Biochemist: The target is a nuclease, with this sequence: MRHWTCSKVNIKNMKLTESQIQKQCVAWFRLRFPSIEPLFFSVPNGGARNVWTGRVMREEGARAGVADLILLIPKGGYASLCIEMKTANGKQSAAQVAFMELARKMRNKYVVCRSFDEFQKEVNEYLGL

The starting nanobody, numbered sequentially along its chain, is: EVQLVESGGGVVQPGGSLRLSCAASGFTFSKYYMSWVRQAPGKGPEWVSSIFPGPDITVYADSVKGRFTISRDNSKNTLYLQMNSLRPEDTALYYCARDSSPLFTGVLEYSSQGTLVTVSS

The two are predicted to dock like this:
Amino acid sequence: MRHWTCSKVNIKNMKLTESQIQKQCVAWFRLRFPSIEPLFFSVPNGGARNVWTGRVMREEGARAGVADLILLIPKGGYASLCIEMKTANGKQSAAQVAFMELARKMRNKYVVCRSFDEFQKEVNEYLGL
Amino acid sequence: EVQLVESGGGVVQPGGSLRLSCAASGFTFSKYYMSWVRQAPGKGPEWVSSIFPGPDITVYADSVKGRFTISRDNSKNTLYLQMNSLRPEDTALYYCARDSSPLFTGVLEYSSQGTLVTVSS
Repeated sequence: MRHWTCSKVNIKNMKLTESQIQKQCVAWFRLRFPSIEPLFFSVPNGGARNVWTGRVMREEGARAGVADLILLIPKGGYASLCIEMKTANGKQSAAQVAFMELARKMRNKYVVCRSFDEFQKEVNEYLGL
Repeated sequence: EVQLVESGGGVVQPGGSLRLSCAASGFTFSKYYMSWVRQAPGKGPEWVSSIFPGPDITVYADSVKGRFTISRDNSKNTLYLQMNSLRPEDTALYYCARDSSPLFTGVLEYSSQGTLVTVSS
């Protein structure tokens, strides 16, 4: 193990948010699969809310725990691919676990991806590539 | 030893342009996702843009989309940020950052040096 500092320079770290990682994944999917990308979409779940906005969204059908991304193409005996994006240390909420279990029971594939490379692997596998 | 050395900062008027460069050494540059991070006075670091190892995929923060262009030259181990239509709120230290591994993990590493961009009339 080695620690080096060059004079007055220090190394800093910054973590991207789940949303920022998700942007990378979506950019890649749209470039790679332009003919099917309209069936690949996010489910908006959050960001800043007030009580009024949250109530209206729920009345219009928003649901806690839904996967971040849906690929609405049946493949490999599954009805769809559901993808939950997490940072390396992120945990699923109880609502997310409940959604995952029911989605799987109803013959959807549900995966948790913690990096772009995991996302790419899961999408390619699902599509048979 | 991993090194990232930024240059190209300066003072410009609103609406002006600057091109930042980052010379990379000590790792296989072409295998890493690279990013720009900036820090305005009194604020925390803010992600600006990222580029894939294959340089045709780029992603931007909403605040800079359409005005900034990230690019890389893997043969020169150099990352770039072309900044157009600059605004006073773009004033910051700009840092070149790499992902902590060749896999895009979203943990960005950068030095404390940076290059200063000041946008003022």

Structural biologist: All the structures and outcomes here are predicted rather than measured, and real binding may differ.

Biochemist: What happens in round one, with V59->L?

Structural biologist: Computed binding goes down sharply. The binder's V59, just past CDR2, rests against K23 and Q24 on a target helix. With leucine, the nanobody cannot be placed reliably. The longer side chain may fit poorly against that helix.

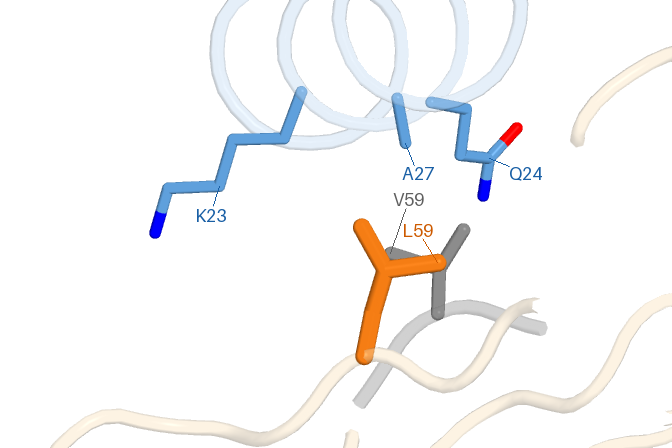
V59->L beside target K23, Q24 and A27, with the old side chain gray, the new one orange and target residues blue. Here and below, any dashes link polar atoms that lie close in one sampled model; some don't hold up in repeat predictions, and the text doesn't count them.

Biochemist: And V59->T?

Structural biologist: Again computed binding goes far down, with no dependable pose. Threonine has nearly valine's shape but puts a hydroxyl in place of a methyl. Taken with leucine, this suggests the spot beside target K23 and Q24 prefers something both compact and nonpolar.

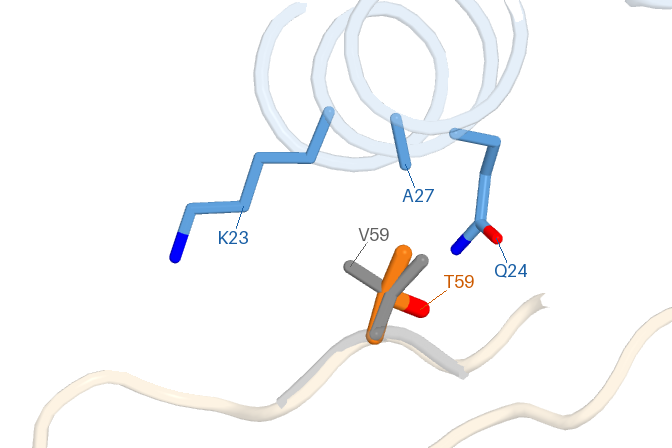
V59->T laid onto the earlier pose, near target K23, Q24 and A27.

Biochemist: Round three is F52->S/Y110->N. How does it fare?

Structural biologist: Computed binding stays about level, so the start remains the working design. In CDR2, F52 lies against target Q24, W28 and F116, whereas serine finds no lasting partner. At the end of CDR3, Y110 touches target K12 and N13 and pairs its backbone with K12; asparagine only grazes that stretch.

The pose shifts, bringing binder P45, D56 and Y95 against target M14, L31 and V9, respectively, while binder W47 leaves M14 and V59 leaves Q24. The new contacts may offset the losses.

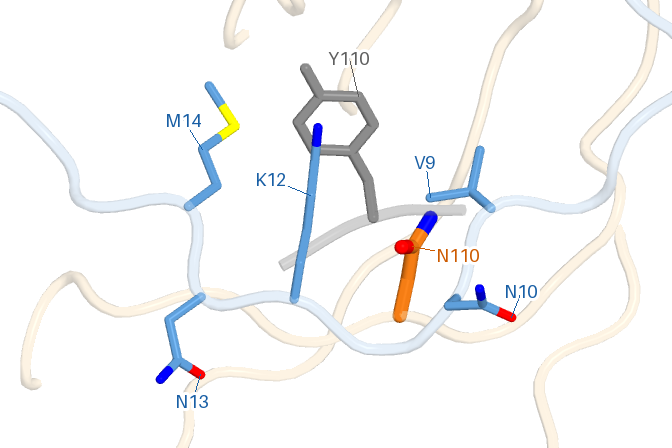
Y110->N with target V9, N10, K12, N13 and M14.

Biochemist: What about Y33->W/V59->L?

Structural biologist: Computed binding goes down steeply, and no trustworthy pose emerges. The binder's Y33, in CDR1, normally leans on target F116. Since V59->L alone causes a large drop, this round says little about the tryptophan.

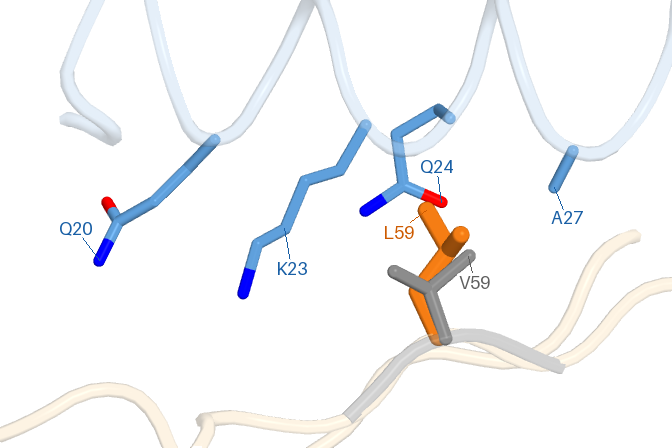
V59->L overlaid on the earlier pose, with target Q20, K23, Q24 and A27.

Biochemist: What does S50->F/F104->L do?

Structural biologist: It sends computed binding far down, leaving the placement uncertain. The binder's S50, at the edge of CDR2, just brushes target Q24, while F104 in CDR3 nestles against target L16, Q24 and F116. A ring at 50 might crowd the interface, and leucine might underfill the space at 104, but the effects cannot be separated.

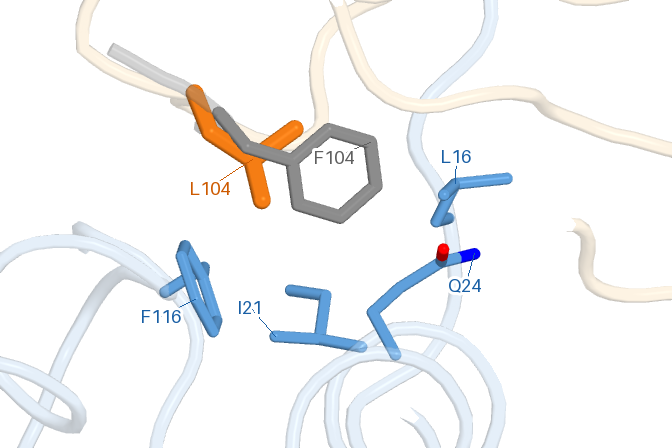
F104->L on the earlier pose, among target L16, I21, Q24 and F116.

Biochemist: And F52->G by itself, in round six?

Structural biologist: Computed binding goes down a long way. The ring that meets target Q24, W28 and F116 is gone, and there is no reliable pose. Losing the ring may not be the whole explanation, because serine is tolerated alongside Y110->N. Glycine might also loosen CDR2, or the earlier pair might depend on its shifted pose.

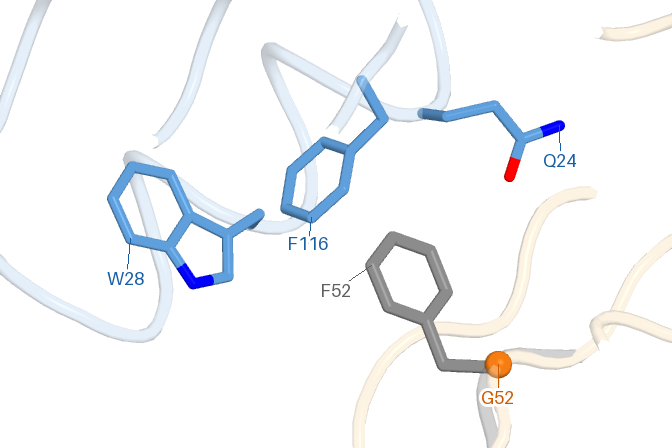
F52->G superimposed on the earlier pose, with target Q24, W28 and F116.

Biochemist: How does L108->I/Y110->E come out?

Structural biologist: Computed binding goes down heavily, without a convincing pose. In the working design, binder L108 and Y110 form backbone hydrogen bonds with M14 and K12 on a target strand, and also touch target L16, K12 and N13. The new residues could in principle keep those bonds, so altered branching or a charge replacing the ring may be responsible.

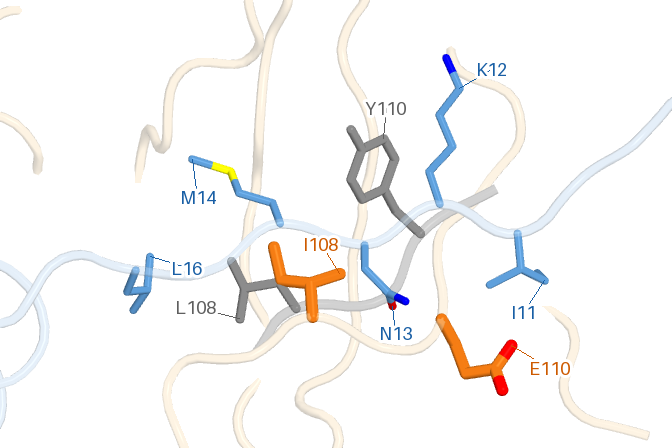
L108->I/Y110->E on the earlier pose, along target I11, K12, N13, M14 and L16.

Biochemist: What comes of Y33->W/F104->R?

Structural biologist: Here too computed binding goes far down, and the pose is unresolved. Both original binder rings contact target F116, and F104 also reaches target L16. Arginine would bring charge into that greasy patch, and tryptophan adds bulk. Either could contribute.

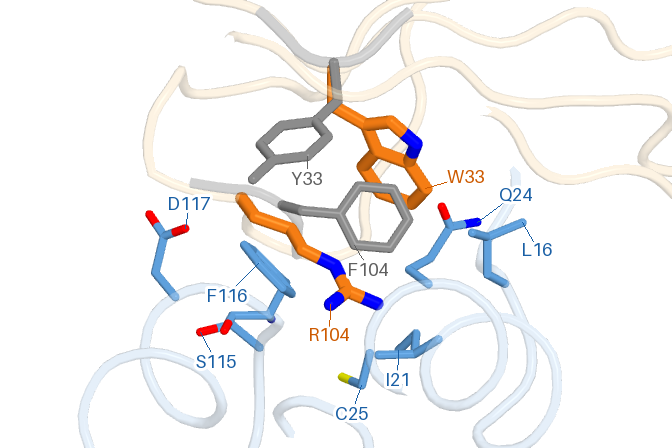
Y33->W/F104->R on the earlier pose, with target residues including L16, I21, Q24 and F116.

Biochemist: Round nine is D56->R. What happens?

Structural biologist: Computed binding goes up, and R56 enters the working design. The original CDR2 aspartate skims target L31, while arginine has no consistent contact in this prediction. Elsewhere, binder P45 takes over from W47 against target M14. The charge reverses, but no new salt bridge appears, and the contacts do not clearly explain the gain.

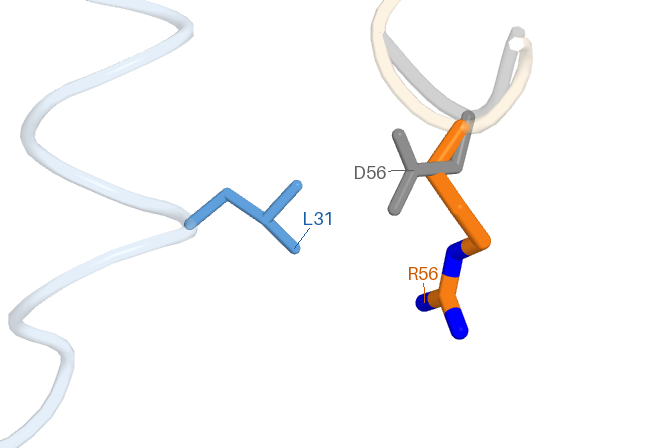
D56->R near target L31.

Biochemist: And L103->N on that background?

Structural biologist: Computed binding is essentially unchanged, so leucine stays. Either side chain at this CDR3 position rests against target D117, although the variant loses a backbone hydrogen bond between binder F104 and target F116. Beside a charged partner, a hydrophobic residue seems unnecessary.

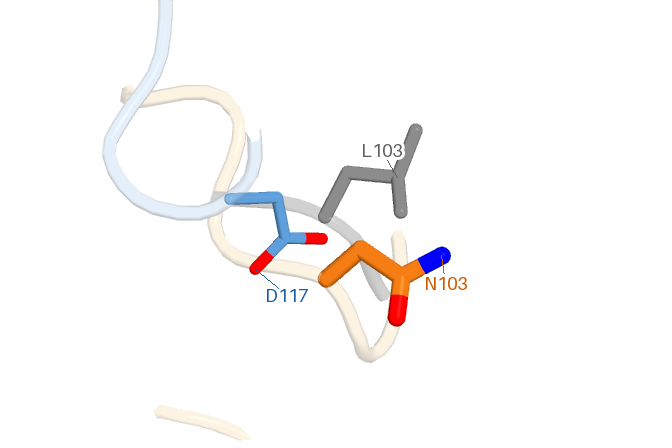
L103->N beside target D117.

Biochemist: What is the effect of P55->G/I57->G?

Structural biologist: Computed binding goes up, and both CDR2 edits carry forward. Position 55 has no steady partner before or after. Binder I57 lies across target A27, W28 and L31, whereas glycine scarcely reaches L31. Binder F52 gains target A27 and gives up F116. The contact from binder L103 to target D117 also goes, as does F104's backbone bond to F116.

Perhaps a more flexible loop settles better against the helix, but the contacts alone do not explain it, and neither glycine can be credited separately.

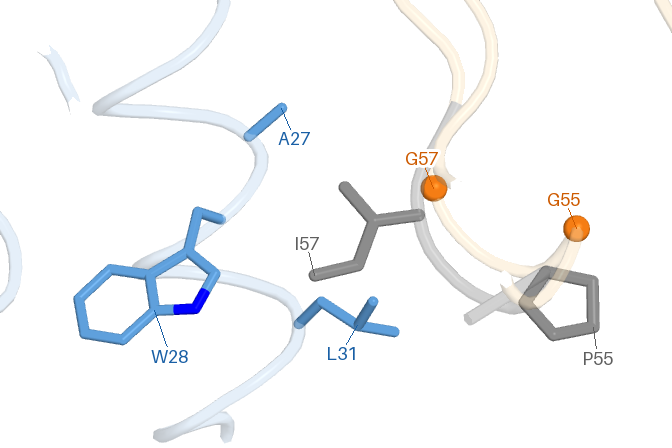
P55->G/I57->G with target A27, W28 and L31.

Biochemist: How about T28->W/T58->Y in round twelve?

Structural biologist: With that pair computed binding goes up, and both join the working design. The binder's position 28, in CDR1, makes no persistent target contact with either side chain. Position 58, in CDR2, only grazes target A27 before and after. Binder V2 now meets target H3, while V59 loses target Q24. Neither new ring makes a substantial contact, so the effect may be indirect, and its source is unclear.

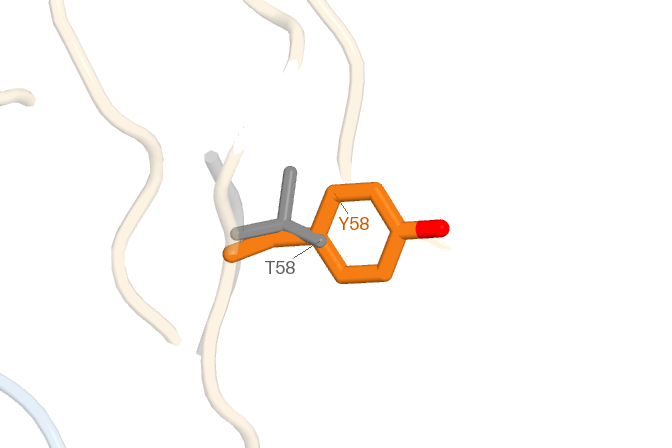
T58->Y, with no target residue close enough to be drawn.

Biochemist: What does G106->L do?

Structural biologist: Computed binding goes down sharply. G106 in CDR3 forms a backbone hydrogen bond with target L16, and the leucine variant has no credible pose. Glycine probably permits a close approach or a backbone bend that a bulky residue cannot manage.

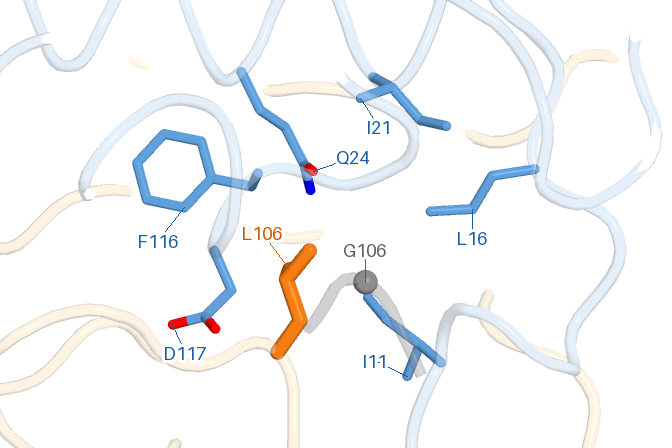
G106->L with target residues including L16, I21, Q24 and F116.

Biochemist: And Y33->A?

Structural biologist: That takes computed binding far down. Binder Y33 now sits against target Q24 and F116, and alanine holds neither. Binder Y60 also loses its backbone hydrogen bond to target K23, and F104 loses target L16. Binder W47 regains target M14, V59 regains Q24, and S50 hydrogen-bonds to Q24, evidently without compensating. The tyrosine may both cover the target and support its neighbours.

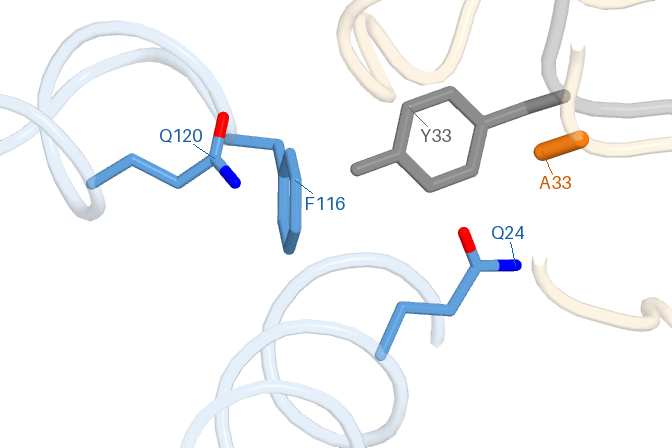
Y33->A near target Q24, F116 and Q120.

Biochemist: Round fifteen combines R56->K/G106->F. What is the result?

Structural biologist: Computed binding goes down by a wide margin, with no settled pose. In the working design, R56 by now touches target L31, and G106 bonds to the backbone of target L16. Lysine keeps the charge, while phenylalanine adds bulk where leucine already fares badly. That makes position 106 the likelier cause, though this round does not isolate it.

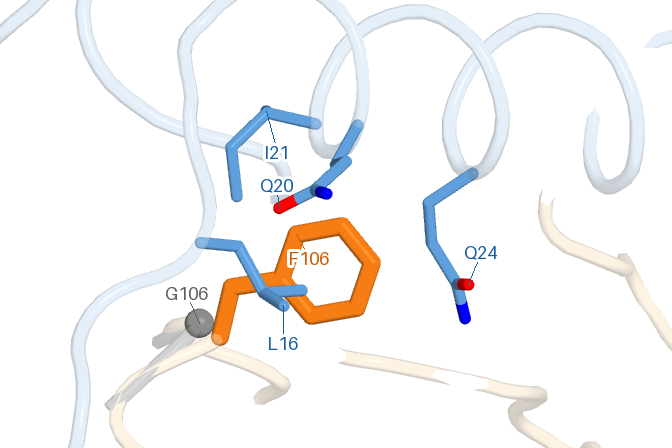
G106->F laid onto the earlier pose, with target L16, Q20, I21 and Q24.

Biochemist: What about F52->H/F104->P?

Structural biologist: Computed binding goes down greatly, and the nanobody adopts a different pose. Binder F52 spans target Q24, A27, W28 and L31, whereas histidine meets L31 and P34. Binder F104 contacts target L16, I21, Q24 and F116. Proline keeps Q24 and F116 and gains a backbone bond to target K8, but loses L16 and I21. Reduced hydrophobic coverage at either site could explain the drop.

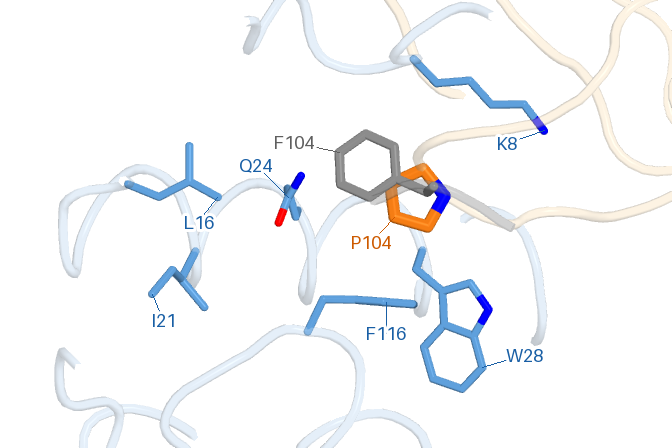
F104->P with target K8, L16, I21, Q24, W28 and F116.

Biochemist: Which design ranks highest overall?

Structural biologist: The working design from round twelve, carrying T28->W/P55->G/D56->R/I57->G/T58->Y. Its computed binding is far above the start's, and its interface is predicted with confidence.

Its sequence is: EVQLVESGGGVVQPGGSLRLSCAASGFWFSKYYMSWVRQAPGKGPEWVSSIFPGGRGYVYADSVKGRFTISRDNSKNTLYLQMNSLRPEDTALYYCARDSSPLFTGVLEYSSQGTLVTVSS

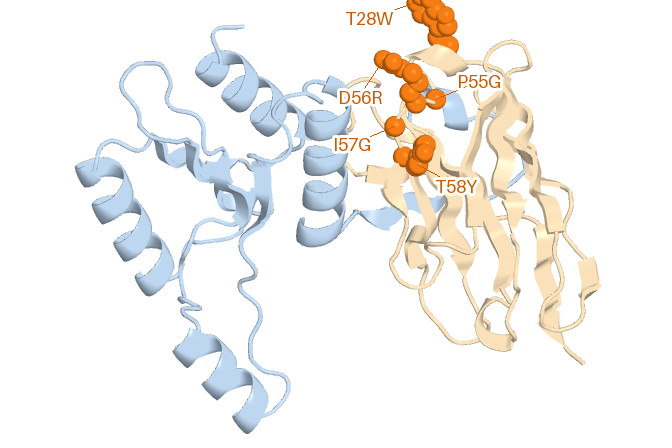
The final complex, with the target pale blue, the binder pale orange and side chains that differ from the start as orange spheres.

Biochemist: So what does this target want from a binder?

Structural biologist: The predictions favor an extended segment running along the target's strand and adjoining loops, with binder G106, L108, Y110 and S112 bonding backbone to backbone with target L16, M14, K12 and N10. Nonpolar binder V37, P45 and L108 surround target M14, and binder V2 and L4 meet target W4.

On the target's helices they favor aromatic side chains: binder F104 and Y33 around Q24 and F116, and binder F52 against A27, W28 and L31. Target K23 is held by the binder's W47, compact V59, the Y60 backbone and a salt bridge from D62. In CDR2, arginine is preferred to aspartate at 56, and glycines at 55 and 57 are favored as a pair, as are binder W28 and Y58. Position 103 accepts leucine or asparagine.

The predictions argue against bulk at binder position 106, leucine or threonine at 59, alanine at 33 and glycine at 52. Every replacement of F104 also fares poorly, though always alongside another edit.